# A helical minibinder against a ricin B lectin domain protein

The starting design is a 74-residue minibinder with three helices, set against a ricin B lectin domain-containing protein from Burkholderiaceae.

Target: MAYISMSFQFAQDPTRVLGVAQNNTDGSVIGPNAPVQLRYFTDPNVQTLWDYDPTHGFIILDFSDLNGGGKLAVDFADGKVAAETPLVLRPFTGAPSQRWSISIRPGYITSLANTGLVIDDHYDSRQANNLVWAFPYNGTQAQQWTPVHAFQAVAERAPQSLRA

Starting binder: MTKIEVVRELKPFLDRKAVEYAQKGLDNWDPLLEELKEKVAKIAPELDKEEVAMKAILYFAEALAPARFKKAQQ

The predicted pose of the binder on its target:
């Protein structure tokens, strides 16, 4: 089963992407229940790259299983597939709450557990300015994402030699 | 072997390179990429060395940002 290394750019502002706080690429400090957030890709304190399984729809934090721990997947908090549920990392299980499609509704990241729900930027929340959650599809800019291959995303920030 | 298992084997090397590149301000990653292709070929000759070396570069890129940030604060 092939995963595709990806970044998920916020369509109205591609300098912001889906990410998690703490830039520890060995996975030792990023663990279950870490909130999925809208983060600047230039922030040195975030992880912004993901492995996407287009067959089953799993979105796995890149390198989350590097040190022998299990993979961490984008999931509903507590696995509760419901509107207005915050999105967090959870141990990968393959559960329906961990399945997302970028293809059944192009431009959106749609839950395969409930196709009426999409990833939505809950930026105006007084609780957390960078929080994303599952929200009913409404077509607004808050719900629009551009998936890009991770190497392409990194090459835009990399030395000239990788851009060639 | 899987690509992630190869990156796991390369992690100590990649971490050292991230620190070195940040400290020296090196901007040309071509020598690192070529060295990674050679290492991948030895570790997992059955895998596509360009593809796996590119995966390792993604890890390096993620490790480089915090290394550069720490240097800027010193």
């Amino acid at each position: 089963m092939a995963y595709i290394s990806m970044s998920f750019q916020f369509a109205q502002d591609p300098t912001r992407v889906l990410g998690v706080a703490q830039n520890n690429t060995d996975g030792s400090v990023i663990g279950p229940n870490a909130p999925v957030q809208l983060r600047y890709f230039t922030d040195p304190n975030v992880q912004t790259l993901w492995d996407y399984d287009p067959t089953h729809g799993f979105i796995i934090l890149d390198f989350s299983d590097l040190n022998g721990g299990g993979k961490l997947a984008v999931d509903f908090a507590d696995g509760k597939v419901a509107a207005e549920t915050p999105l967090v990392l959870r141990p990968f299980t393959g559960a329906p709450s961990q399945r997302w499609s970028i293809s059944i509704r192009p431009g959106y990241i749609t839950s395969l557990a409930n196709t009426g729900l999409v990833i939505d930027d809950h930026y105006d929340s007084r609780q957390a300015n960078n929080l994303v959650w599952a929200f009913p599809y409404n077509g607004t800019q808050a719900q629009q994402w551009t998936p890009v291959h991770a190497f392409q995303a990194v090459a835009e920030r990399a030395p000239q030699s990788l851009r060639a | 072997m899987t690509k992630i298992e190869v990156v796991r084997e390369l992690k100590p090397f990649l971490d050292r390179k991230a620190v070195e590149y940040a400290q020296k301000g090196l901007d040309n990653w071509d020598p690192l990429l070529e060295e990674l292709k050679e290492k991948v070929a030895k570790i997992a000759p059955e895998l596509d060395k360009e593809e796996v070396a590119m995966k390792a570069i993604l890890y390096f890129a993620e490790a480089l940002a915090p290394a550069r940030f720490k240097k800027a604060q010193q």

All structures and binding outcomes here are computational predictions, not measurements.

Binder helix 1 rests on target Phe63 and Leu66, while helix 2 and the preceding loop meet the target between Ala158 and Leu162. Helix 3 runs from target Phe151 past Leu49 to Pro44, with its Lys55 forming salt bridges to target Asp51 and Asp62. Every mutation is in the binder, and each round starts from the best design so far, the parent.

## Helix 1 and the centre of helix 3

Round 1 combines R8W, K11S, N28S and K55N. Binder Arg8 hydrogen-bonds to the backbone of target Asp65 and Leu66, Lys11 touches target Leu66, Asn28 bonds to target Ser161, and Lys55 makes the salt bridges. The modelled interface deteriorates sharply, leaving no reliable pose. Lost polar contacts are the likely cause, though no single mutation can be blamed.

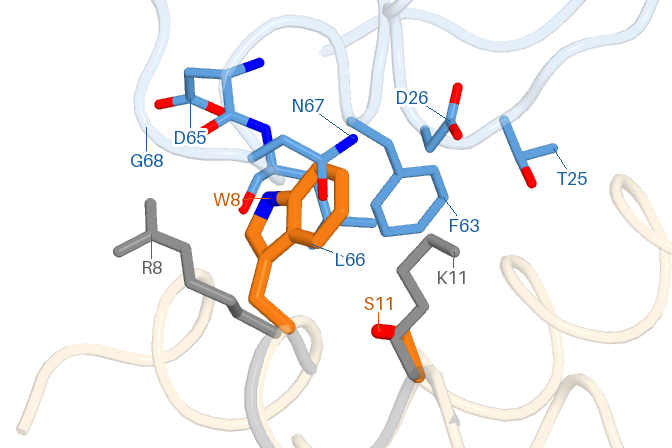
R8W and K11S on the parent's pose near target Asp65 and Leu66, with old side chains gray, new ones orange and target residues blue. These views use one predicted model apiece and draw its polar contacts as dashes; a bond that most other predictions lack is treated as absent in the text.

Round 2 makes E62Q, where the glutamate lies against target Leu49. The modelled interface improves, and this becomes the parent. Glutamine keeps that contact with nearly the same shape, so the gain probably comes from removing a charge beside a hydrophobic residue.

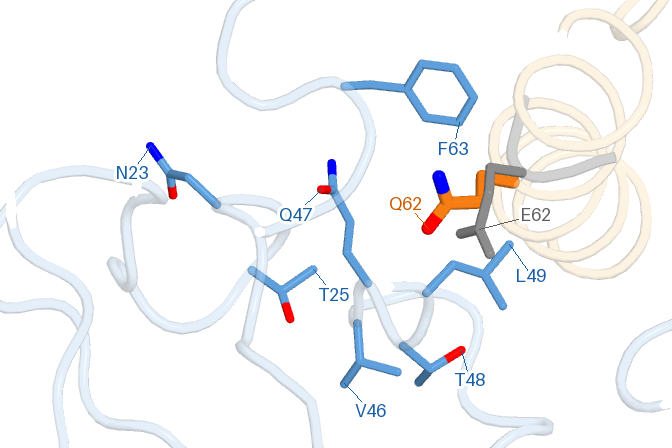
E62Q beside target Gln47, Leu49 and Phe63.

## Helix 2

Round 3 tries W29F on a tryptophan touching target Arg157, Ala158 and Pro159. The modelled interface holds steady, so the parent stays. The smaller ring only grazes target Leu162, but binder Ala61 picks up target Val154, perhaps compensating.

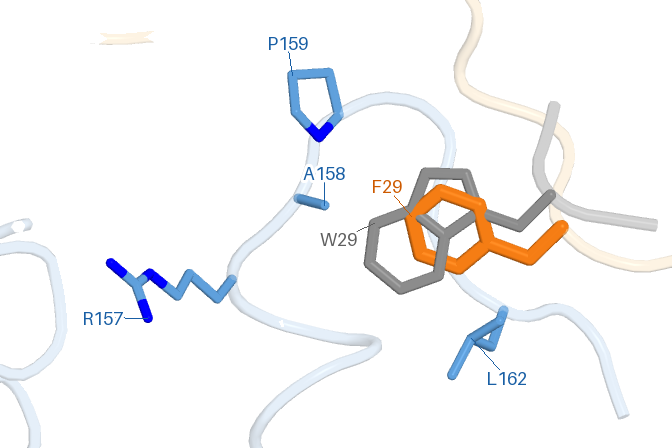
W29F near target Arg157, Ala158, Pro159 and Leu162.

In round 4, K37A removes a lysine with no lasting target contact. Little changes in the quality of the modelled interface, and the mutation is not kept. Alanine makes no contact either, which probably explains the tie despite some repacking elsewhere.

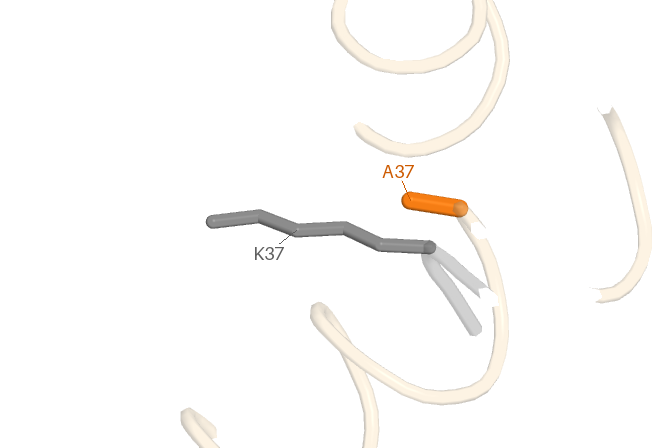
K37A, with no target residue close enough to draw.

## Around target Leu66 and Phe151

Round 5 makes R8N, replacing the arginine that lies on target Leu66 and bonds to the backbone there and at Asp65. The modelled interface deteriorates severely. No dependable pose remains, suggesting that asparagine, although it can donate hydrogen bonds, is too short to stand in for arginine.

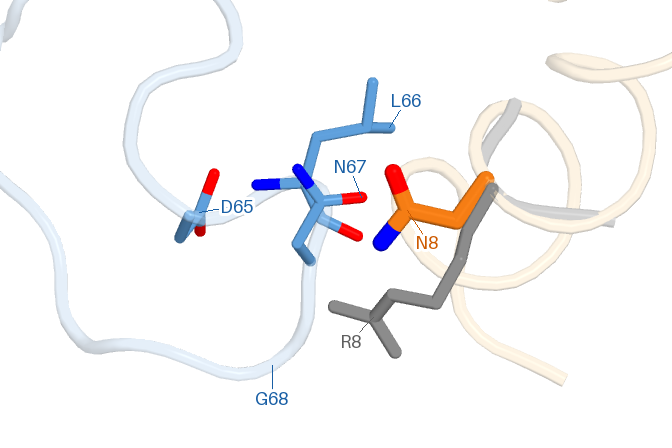
R8N on the parent's pose, beside target Asp65 through Gly68.

Round 6 introduces M54E at a methionine touching target Phe151 and Leu162. This improves the modelled interface, and M54E joins E62Q in the parent. Glutamate still touches Phe151, binder Ile57 now does too, and binder Trp29 and Leu58 gain target Val154. The benefit may come from this neighbouring packing, since the new charge has no evident partner.

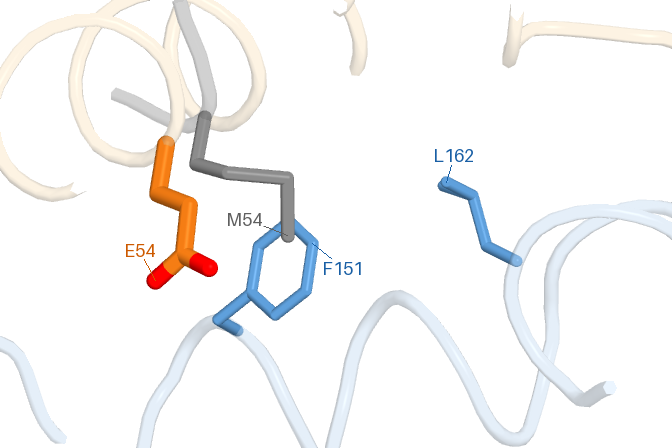
M54E with target Phe151 and Leu162.

## The rim of the interface

Round 7 combines E9K, D15E, W29F and F69H. Binder Glu9 and Asp15 have no regular partners, Trp29 touches target Val154, Ala158 and Leu162, and Phe69 rests on target Pro44. The modelled interface deteriorates greatly. The binder shifts: its Phe29 moves to target Phe151, His69 holds nothing, and Arg8 loses its backbone bonds. W29F was tolerated earlier, making F69H a suspect, but its effect is not isolated.

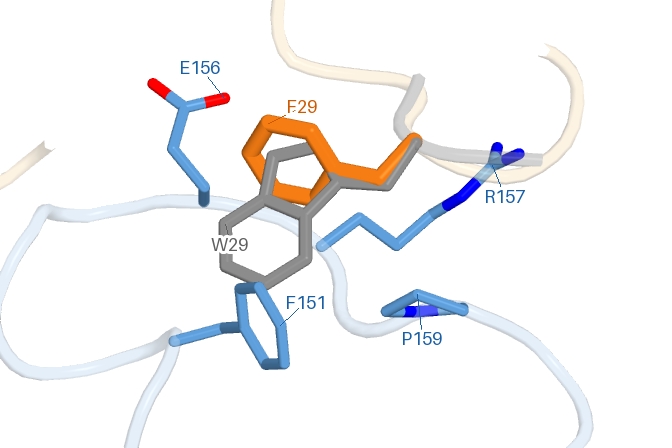
W29F near target Phe151, Arg157 and Pro159, with the parent laid onto the new pose.

Round 8 tests Q23E at a helix 1 glutamine without a steady partner. The modelled interface is essentially unchanged, and the parent stays. Glutamate also finds no partner, so its charge presumably lies too far away to matter.

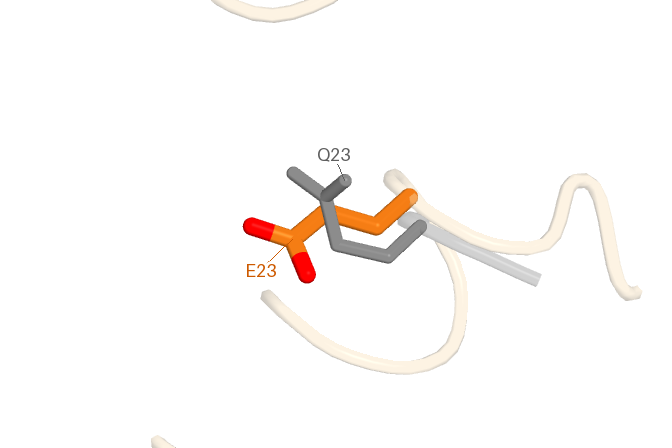
Q23E, with no target residue within drawing range.

## Helix 3 along target Phe41 to Leu49

Round 9 makes Q62Y, where the glutamine now touches target Leu49 and Phe63. A large deterioration of the modelled interface follows. Tyrosine contacts target Phe63 and Gln47, with a backbone hydrogen bond to the latter, but the binder moves and its Arg8 bonds break. The ring seems too bulky for the original pose.

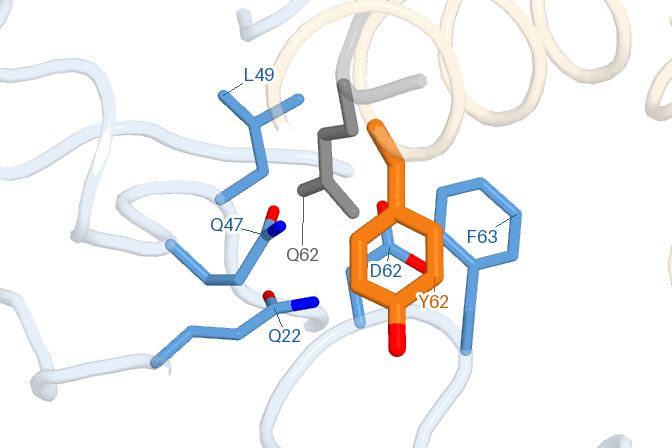
Q62Y among target Gln47, Leu49 and Phe63.

Round 10 brings K3I, W29Y, Q62I and P66K. Binder Lys3 grazes target Tyr3 and Pro66 touches target Asn24, while Trp29 lies on the target's Val154 to Leu162 patch and Gln62 on its Leu49 and Phe63. The modelled interface deteriorates. Ile62 retains both partners, and Tyr29 meets target Pro159, Ser161 and Leu162, but Ile3 holds nothing and Lys66 only brushes the target. These contacts do not single out a cause.

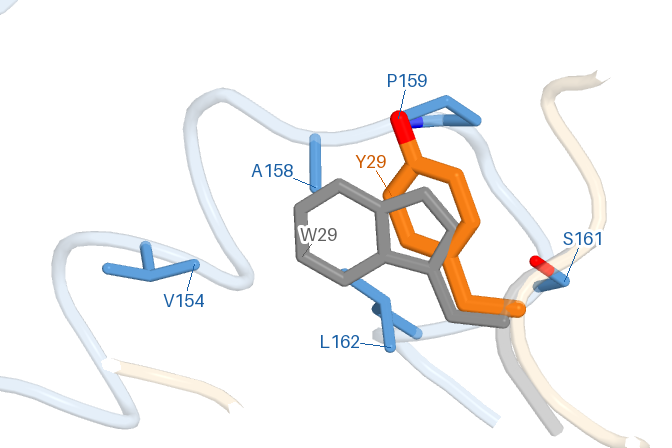
W29Y near target Pro159, Ser161 and Leu162.

Round 11 tries Q62M, again replacing the glutamine on target Leu49 and Phe63. The modelled interface neither improves nor deteriorates, so glutamine stays. Methionine touches target Gln47 and Phe63, and probably fits because it too is neutral, unbranched and flexible.

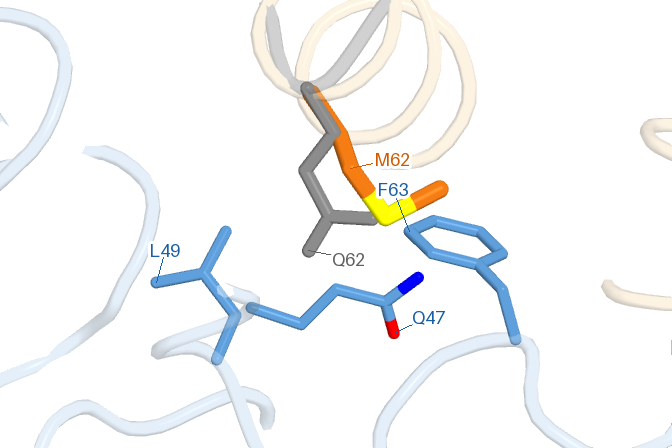
Q62M with target Gln47, Leu49 and Phe63.

Round 12 combines E9K, G25D, W29F and A65K. Binder Glu9 and Gly25 lack steady contacts, Trp29 touches target Val154, Ala158 and Leu162, and Ala65 touches target Pro44. The modelled interface improves, and all four enter the parent. Lys65 hydrogen-bonds to the backbone of target Phe41, Asp43 and Val46 while lying along Thr42 to Pro44. Phe29 keeps target Ala158 and Leu162 and adds a backbone bond to Ser161, whereas binder Lys9 and Asp25 stay free. A lysine amine suits a loop's carbonyl oxygens, so A65K is a plausible contributor, though it is never tested alone.

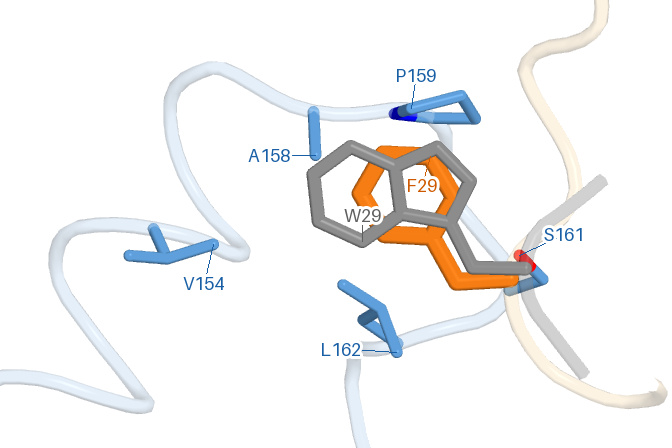
W29F beside target Ala158, Ser161 and Leu162.

Round 13 makes F29W, Q62E, K65S and F69H. Binder Phe29 and Lys65 sit as just described, Gln62 now bonds to target Gln47 and touches Leu49, and Phe69 covers target Pro44. The modelled interface deteriorates drastically, with no trustworthy pose. Serine probably cannot reach across the loop, and the charge returns at position 62, but the four effects cannot be separated.

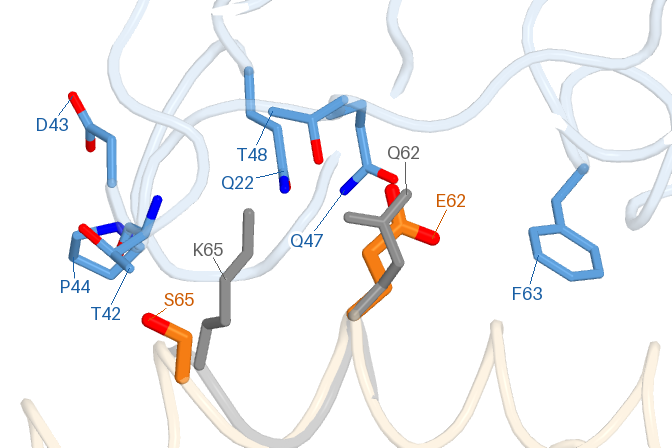
Q62E and K65S on the parent's pose, near target Asp43, Pro44 and Gln47.

## Across the three helices

Round 14 repeats K37A in the current parent, whose lysine still has no steady partner. The modelled interface comes out about level, and lysine is retained. Alanine also stays clear of the target, so the position seems unimportant, although binder Phe29 loses its bond to target Ser161.

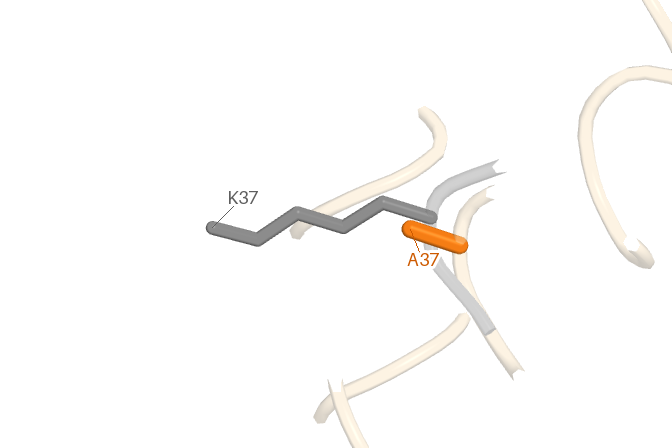
K37A, with no target residue near enough to show.

Round 15 combines R8F, K11L, D27L and N28V. Binder Arg8 and Lys11 hold the target's Leu66 loop, Asp27 touches target Pro159, and Asn28 bonds to target Ser161. The modelled interface deteriorates steeply, and the binder cannot be placed with confidence. These hydrophobic side chains cannot replace the hydrogen bonds, and round 5 suggests that losing Arg8 could be enough.

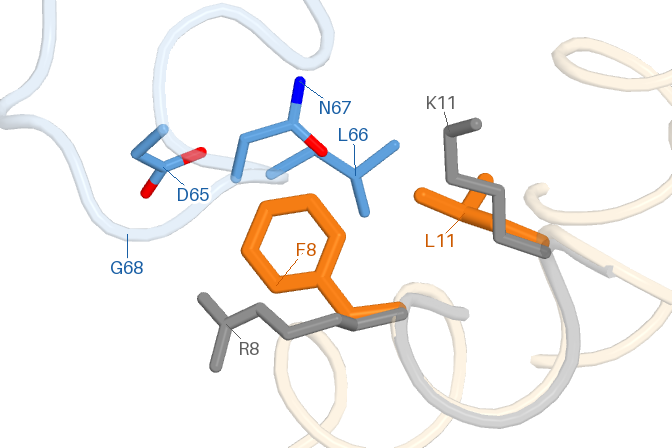
R8F and K11L on the parent's pose, beside target Asp65 through Gly68.

Round 16 tests Q62K at the glutamine contacting target Gln47 and Leu49. Here the modelled interface deteriorates heavily. There is no credible pose to inspect, but similarly shaped methionine was tolerated, which points to the positive charge.

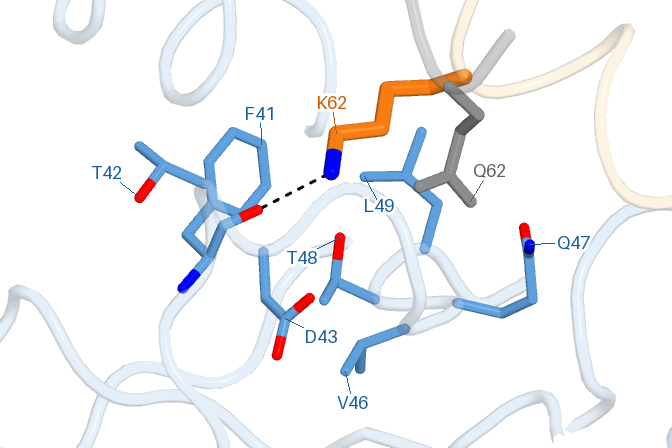
Q62K on the parent's pose, near target Val46, Gln47 and Leu49.

## The whole interface

The best design comes from round 12 and carries E9K, G25D, W29F, M54E, E62Q and A65K. Its modelled interface is confidently predicted and greatly improved over the start.

Final binder: MTKIEVVRKLKPFLDRKAVEYAQKDLDNFDPLLEELKEKVAKIAPELDKEEVAEKAILYFAQALKPARFKKAQQ

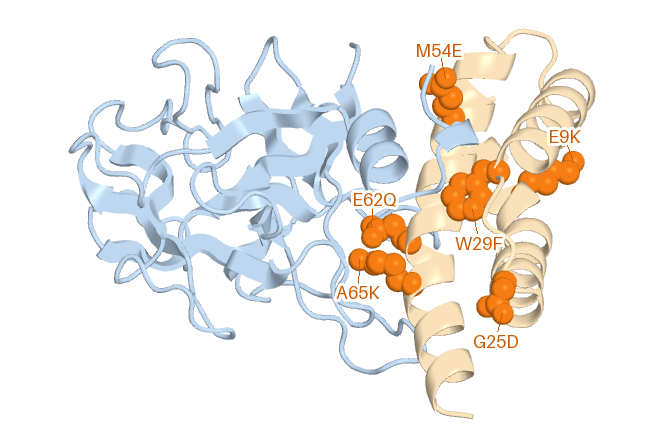
The final complex, with the target pale blue, the binder pale orange and side chains that differ from the start as orange spheres.

The predictions favor a hydrophobic centre flanked by long side chains that bond to the target's backbone. Binder Ile4, Val7 and Tyr59 cover target Phe63 and Leu66, Ile57 and Leu58 meet target Phe151, and Lys55 pairs with target Asp51 and Asp62, though none is tested alone. On the flanks, binder position 8 favors arginine and, less certainly, position 65 favors lysine, with Phe69 alongside on target Pro44.

Binder position 62 does best with a neutral, flexible side chain, either glutamine or methionine. Position 54 prefers glutamate to methionine, position 29 accepts phenylalanine or tryptophan, and the mutations at 23 and 37 make little difference. The predictions argue against shortening Arg8, putting a charge or a bulky ring at 62, or exchanging the polar anchors together for hydrophobic residues.